# Side-chain swaps in a nanobody against an archaeal Toprim protein

Target, a Toprim domain-containing protein from a Candidatus Woesearchaeota archaeon: MNRHTIPPKGINTYEFIYFVMIQDINEWLEKLKKFKGVIIVEGPKDKKALQNIAGMKKIFVLSKKPLYSVVEKIASETDKVVILTDLDRKGKELFARLRNHLQKHGITIDDSFRDFLFKKTHVSHIEGLETYISKVRLEK

Starting binder, a 116-residue nanobody: QVQLQESGGGLVQAGGSLRLSCVASGRTISDDFVVWFRQAPGKERKFVAAIKDKYTMYAESVKGRFTISRDNAKNTVHLQMNSLKPEDTAVYYCNSFDYDSDDEYWGKGTQVTVSS

Computed backbone of the complex, before any changes:
Amino acid sequence: MNRHTIPPKGINTYEFIYFVMIQDINEWLEKLKKFKGVIIVEGPKDKKALQNIAGMKKIFVLSKKPLYSVVEKIASETDKVVILTDLDRKGKELFARLRNHLQKHGITIDDSFRDFLFKKTHVSHIEGLETYISKVRLEK
Amino acid sequence: QVQLQESGGGLVQAGGSLRLSCVASGRTISDDFVVWFRQAPGKERKFVAAIKDKYTMYAESVKGRFTISRDNAKNTVHLQMNSLKPEDTAVYYCNSFDYDSDDEYWGKGTQVTVSS
């Protein structure tokens, strides 16, 4: 039986689920706001989404330039990063390549921010994160 | 196989206390939502209290009297019930589920009877 055919858990149970989801998201956002390194994203829409939810951060948008050039640029600016490529198959492959090259330059990668999105959300694309958070908060 | 087993129910006079336990086997419930429900004869099952991580929620009718807690080392959730009233008489059920899972588990229930 899938979720669409299961009887509802009752309004209080759903209220608690959404309360916890909101608390988890708020904690993640507060940690992201305090992160001092560079956040790496795939495109300008991803950057805009993160600026709208977490404010002013150092966000590096991946260019069409060769990966080695991009990594050298990032390494000149910081010694620690969060990699927020999309959570789909291609984004996972890009994450692995970025992580490998950045580690070779001695850069610390904080995986916990991306791991939260996999474990605690249904988001597959970073550009959709603002909308996802707004929907969770409205269902409160 | 996953099993939830409630215990600690019984007959108690109004104003008394009981401590319910929900012990899980076959699954670690430390990351689950765990919810206590109760069902009085002829009535629908109603929310009592819930716990997830450090967060808790209570039905208004039990706030200040009931306390939900978790012992992850024993894979157990407790419901401490103080200042019991006859209207607390019901079968109490433990429910455990994950945030994003179709997996949902119920215990068989434990009877709580509060006499005046």

The site centered on a target helix displaying F16, I17, F19, V20 and M21, all hydrophobic. It was flanked by the target's K9, in a loop, and by its K119 to H122 stretch. Residues are numbered sequentially along each chain, not by an antibody scheme.

Every structure and outcome here was computed, and none was measured in a lab. Each candidate was built from and compared with the reference, meaning the best design up to that point.

## D100F

In the binder's CDR3, D100 hydrogen-bonded to target H122. The D100F variant was predicted to bind more avidly than the starting design, and it became the reference. F100 lay against target M21, K119, K120, T121 and H122. A ring resting on methionine and the greasy stems of lysines was probably worth more than the lost hydrogen bond.

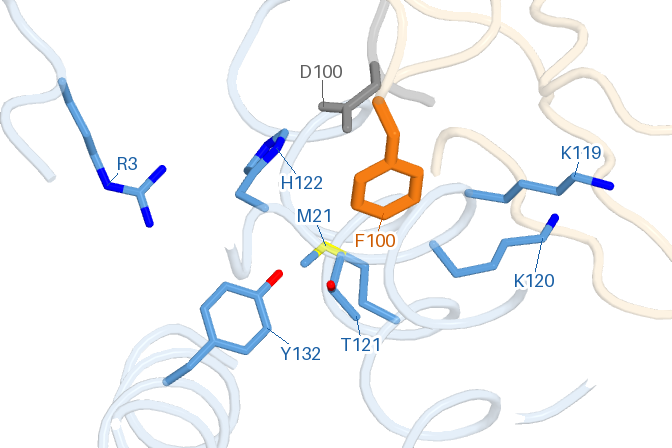
D100F near target M21 and K119 to H122, with the old side chain gray, the new one orange and target residues blue. In every panel, a dashed line is a polar contact in that particular model; the text goes by what most predictions agree on, which may be fewer bonds.

## F33L

The binder's F33, in CDR1, sat on target F16, I17 and V20. With F33L, predicted binding fell steeply, and the swap was dropped. No reliable pose emerged, so there were no new contacts to read. Leucine is hydrophobic too, which suggested that the ring's size or flatness mattered.

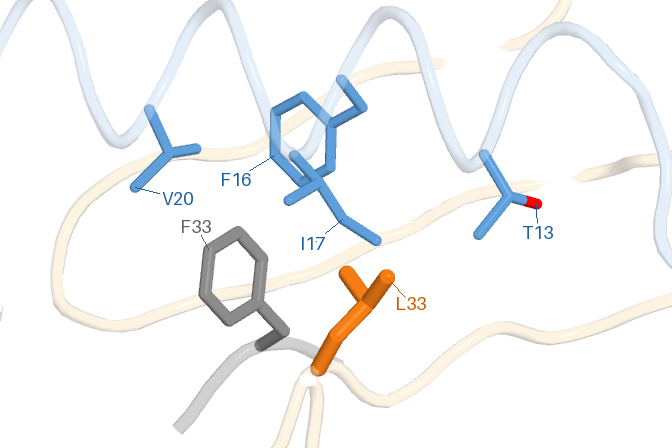
F33L beside target F16, I17 and V20.

## Y99S

Y99, in the binder's CDR3, rested on target I17 and M21. Carrying Y99S, the binder underperformed the reference in predicted binding, and Y99 stayed. Serine only grazed target I6 and I17, and was presumably too short to cover this hydrophobic patch. A new salt bridge between binder K54 and target E27 did not make up the difference.

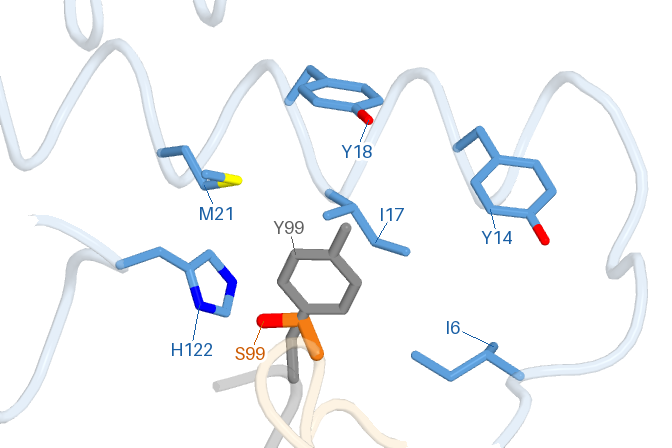
Y99S near target I6, I17 and M21.

## I51H and Y99F

The binder's I51, in CDR2, only brushed target F16, while Y99 covered I17 and M21. Versus the reference, this pair was predicted to bind better, and both swaps were carried forward. H51 remained at the margin of F16, whereas F99 kept both contacts and added target H122. Shedding the hydroxyl may have let the ring settle more snugly, but neither swap was tested alone.

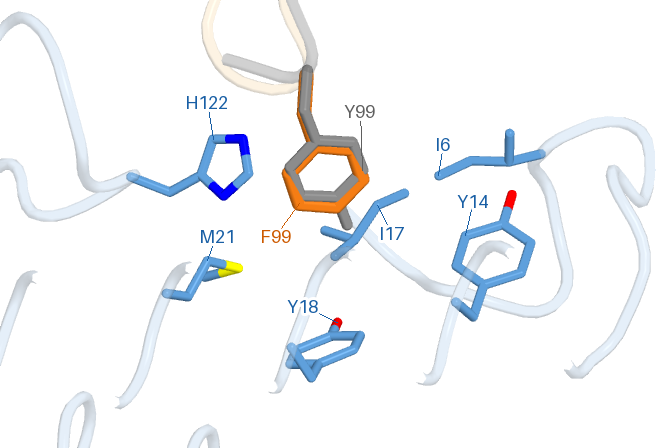
Y99F among target I17, M21 and H122.

## H51I and Y55G

This candidate restored isoleucine at binder position 51, where histidine skimmed target F16, and put glycine in place of CDR2's Y55, which spanned target F16, F19, V20 and Q23. I read the prediction as a large loss for binding, and neither swap was kept. The complex had no trustworthy pose. Since I51 had been compatible with earlier poses, removing the tyrosine side chain was the likelier cause.

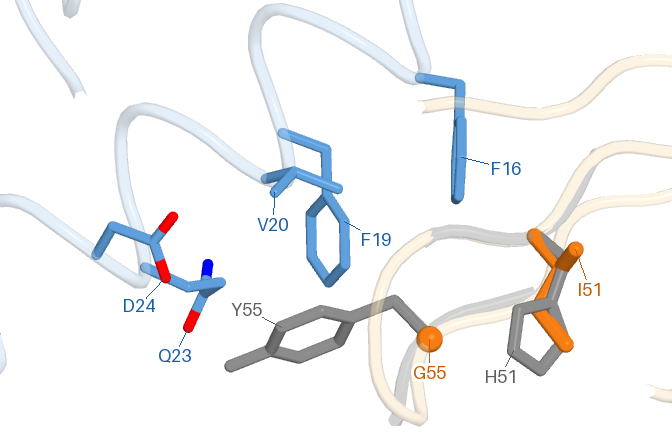
Y55G and H51I laid onto the earlier design's pose, near target F16, F19, V20 and Q23.

## N95I

The binder's N95, at the base of CDR3, hydrogen-bonded to target K9. N95I was expected to leave the binder less able to bind, so the reference stood. I95 made no lasting contact with the target. Isoleucine's side chain cannot accept a hydrogen bond, which probably cost the lysine a useful partner.

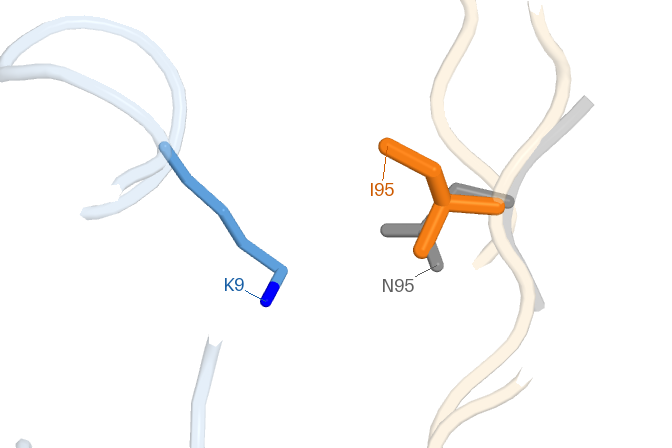
N95I beside target K9.

## N95Y and F100D

Here the binder's N95, partner to target K9, became tyrosine, and F100, which covered target M21 and K119 to H122, reverted to aspartate. The variant was predicted to bind far less avidly and was discarded.

The pose shifted, with Y95 against target P8 and D100 scarcely reaching K119. Binder F37 and F97 lost target K9, and binder F47 lost T13, although Y55 gained a hydrogen bond to target D24. Disturbing both flanks at once may have unseated the binder.

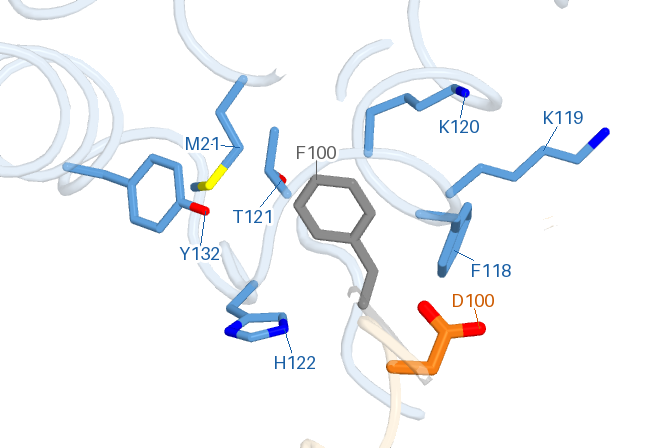
F100D near target M21 and K119 to H122.

## F33W and A50S

The binder's F33 contacted target F16, I17 and V20, and A50, in CDR2, also touched F16. With F33W and A50S together, computed binding went down sharply, and both were set aside. No dependable pose was found. A larger ring could have crowded the helix, or a hydroxyl could have suited F16 poorly; this candidate could not separate the two.

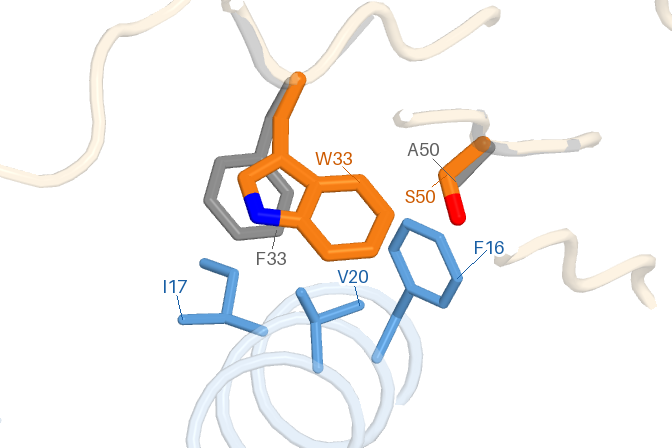
F33W and A50S laid onto the earlier design's pose, beside target F16, I17 and V20.

## F99E and F100K

Two binder rings were exchanged for charges: F99, on target I17, M21 and H122, and F100, on M21 and K119 to H122. This candidate fell short of the reference in predicted binding and was not kept.

E99 lay against target M1 instead of the hydrophobic patch. K100 hydrogen-bonded to the backbone of target F118 and T121 and leaned on K119 and H122. Lysine thus found partners, but neither new residue covered M21, a plausible source of the loss.

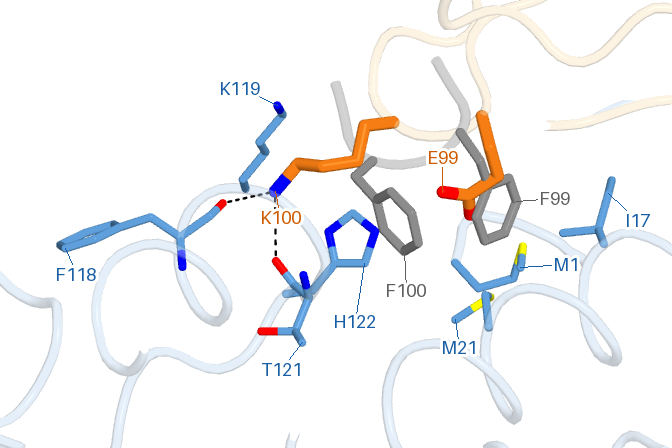
F100K and F99E near target M1, I17, M21, F118 and T121.

## Y55F and F97Y

The binder lost a hydroxyl at Y55, which lay on target F16, F19, V20 and Q23, and gained one at CDR3's F97, which lay on K9, T13 and I17. Against the reference, the pair was predicted to bind far worse and was dropped.

F55 kept all of tyrosine's neighbors, while Y97 kept target K9 and I17 but lost T13. Binder M57 lost target N12, and binder E104 newly pressed against K9. These modest changes did not explain so large a fall.

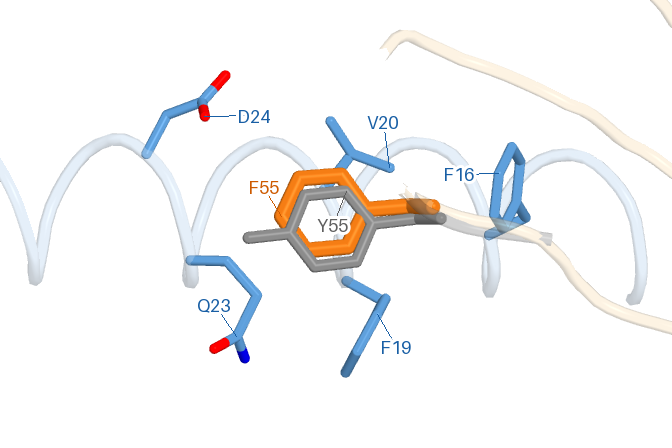
Y55F beside target F16, F19, V20, Q23 and D24.

## F97Y and F100K

This candidate replaced the binder's F97, on target K9, T13 and I17, and F100, on M21 and K119 to H122. I took the prediction as roughly a non-event for binding, and the reference stayed.

Y97 traded target T13 for P7. K100 again hydrogen-bonded to the backbone of target F118 and T121, and lay against F118 and K119. Binder F99 exchanged target I17 for T121, and E104 again pressed on K9. The backbone bonds may have offset the missing ring. The result also cast suspicion on Y55F in the previous candidate, without isolating it.

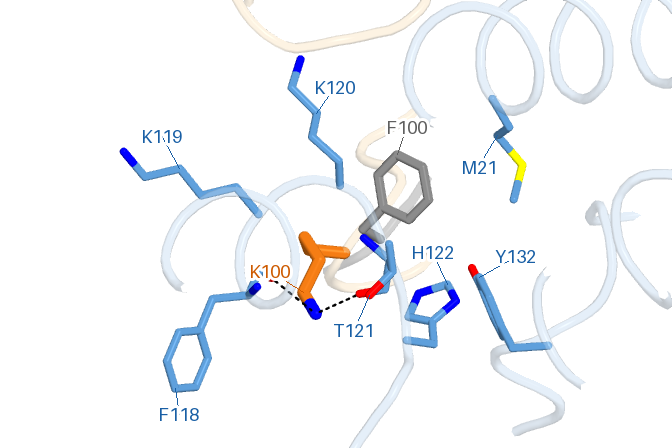
F100K near target M21, F118, K119 and T121.

## F33I

Isoleucine replaced the binder's F33, the ring on target F16, I17 and V20. The swap was expected to leave the binder much less able to bind, and F33 stayed. I33 still touched F16 and I17 but no longer reached V20. Like leucine, it apparently could not reproduce the ring's fit across the helix.

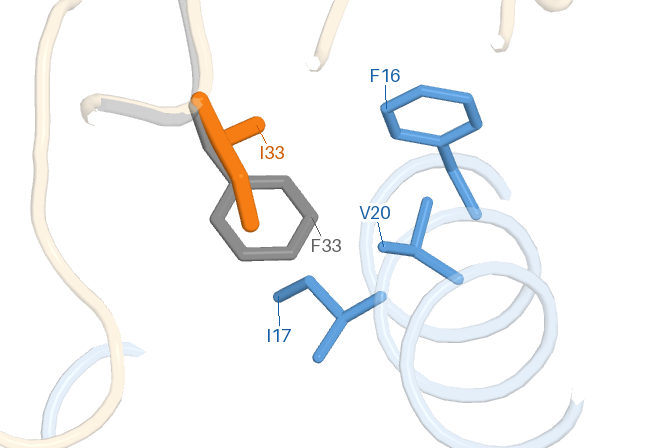
F33I beside target F16, I17 and V20.

## F100W

The binder's F100, against target M21 and K119 to H122, was enlarged to tryptophan. The variant was predicted to bind less avidly than the reference and was not adopted. W100 kept the other contacts but lost target K119, and neighboring binder F99 lost H122. The bulkier ring probably disturbed how the two side chains shared this surface.

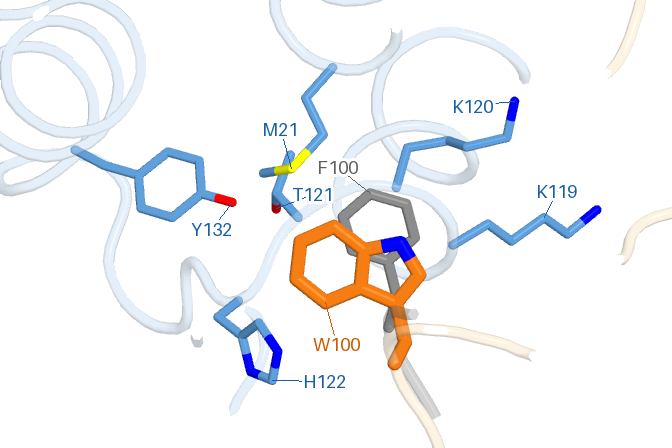
F100W near target M21 and K119 to H122.

## F97Y and F99E

The binder's F97 touched target K9, T13 and I17, and F99 touched I17, M21 and H122. With F97Y and F99E, modelled binding dropped a long way, and the reference held.

Y97 sat on target P7, K9 and I17, while E99 only grazed R3 and M21. Binder F100 lost target M21 and T121, and M57 lost N12, though Y55 gained a hydrogen bond to D24. Glutamate, a poor match for a hydrophobic patch, was the stronger suspect, since Y97 had been tolerated alongside K100.

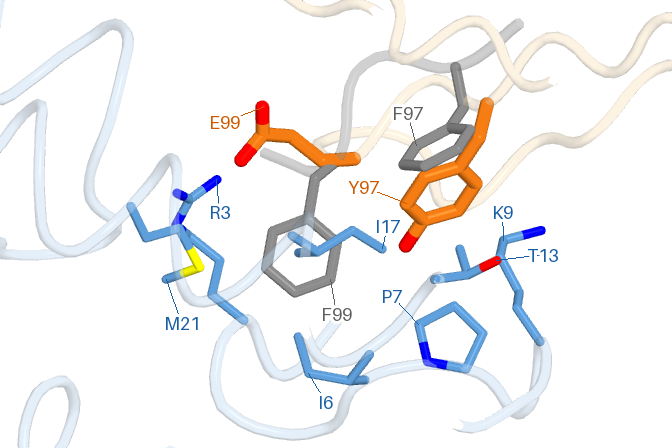
F99E and F97Y near target R3, P7, K9, I17 and M21.

## Y55N and F99E

Polar residues replaced the binder's Y55, on target F16, F19, V20 and Q23, and F99, on I17, M21 and H122. This candidate badly underperformed the reference in predicted binding and was discarded.

N55 kept the same neighbors, though an amide offers them less nonpolar surface. E99 had no stable target contact, binder F100 again lost target M21, and M57 lost N12. Either swap could have contributed, and the ring at 99 seemed to help position the one at 100.

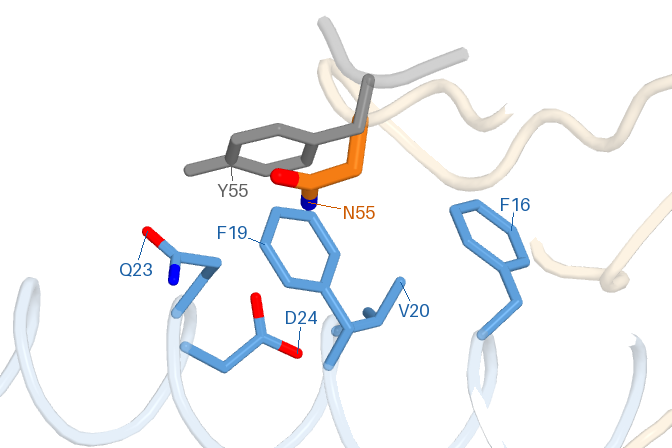
Y55N beside target F16, F19, V20 and Q23.

## Y55T

Threonine replaced the binder's Y55, which reached from target F16 across F19 and V20 to Q23. Versus the reference, Y55T was predicted to bind worse, so tyrosine stayed. T55 kept the hydrophobic neighbors but lost Q23. Shorter reach may have mattered, but it could not be the whole story, because F55 and N55 both reached Q23 in pairs that fared worse still.

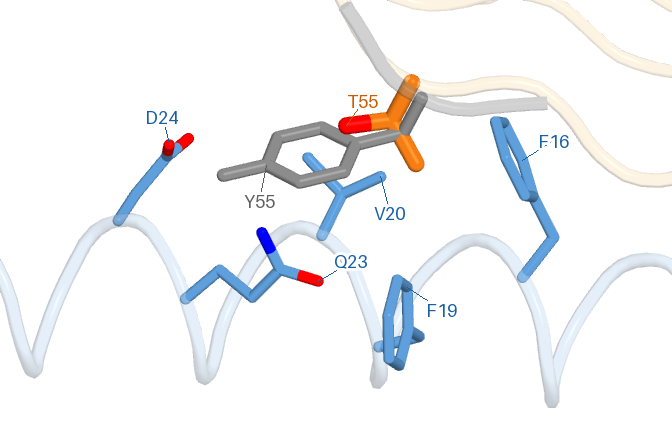
Y55T beside target F16, F19, V20 and Q23.

## F33W

Tryptophan replaced the binder's F33, on target F16, I17 and V20, this time with A50 unchanged. I read the prediction as a large loss for binding, and the swap was dropped. Again no credible pose formed, so F33W sufficed for that result without A50S. The larger ring probably did not fit against the helix.

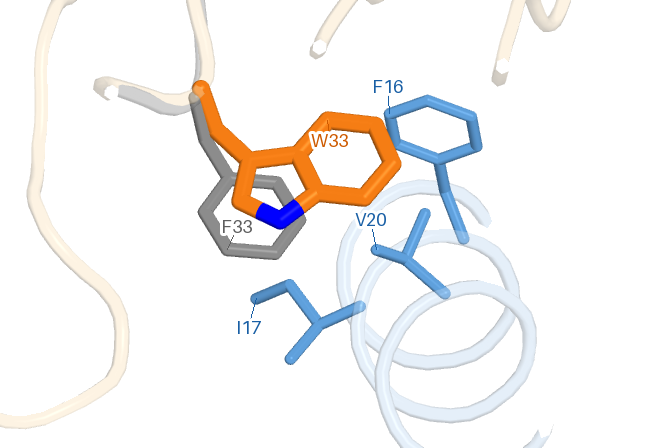
F33W laid onto the earlier design's pose, beside target F16, I17 and V20.

## The resulting design

The best design overall carried I51H, Y99F and D100F. It was predicted to bind better than the starting nanobody, with a confidently modelled interface.

Its sequence: QVQLQESGGGLVQAGGSLRLSCVASGRTISDDFVVWFRQAPGKERKFVAAHKDKYTMYAESVKGRFTISRDNAKNTVHLQMNSLKPEDTAVYYCNSFDFFSDDEYWGKGTQVTVSS

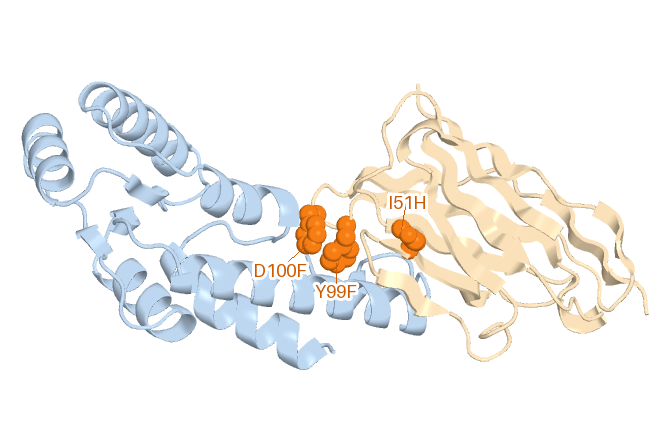
The whole final complex, with the target pale blue, the binder pale orange and side chains that differ from the start as orange spheres.

## What this target wants from a binder

The predictions favored well-fitted aromatic rings along the target's hydrophobic helix. Binder position 33, over target F16, I17 and V20, needed phenylalanine, as leucine, isoleucine and tryptophan all fared far worse. Tyrosine was favored at binder 55, across target F16, F19, V20 and Q23, although only threonine was tried there alone. Binder F47, A50, K52 and M57 completed the cover of the helix, largely untested.

In CDR3, the predictions favored a ring at 99, over target I17 and M21, and phenylalanine at 100, against M21 and K119 to H122. Lysine at 100 with tyrosine at 97 was a roughly equal alternative. Target K9 was held by binder F37 and F97 and by two polar partners, N95 through a hydrogen bond and E104 through a salt bridge.

The predictions argued against resizing F33, shrinking Y55, placing serine or glutamate at 99, using aspartate or tryptophan at 100, and giving up the hydrogen bond from N95.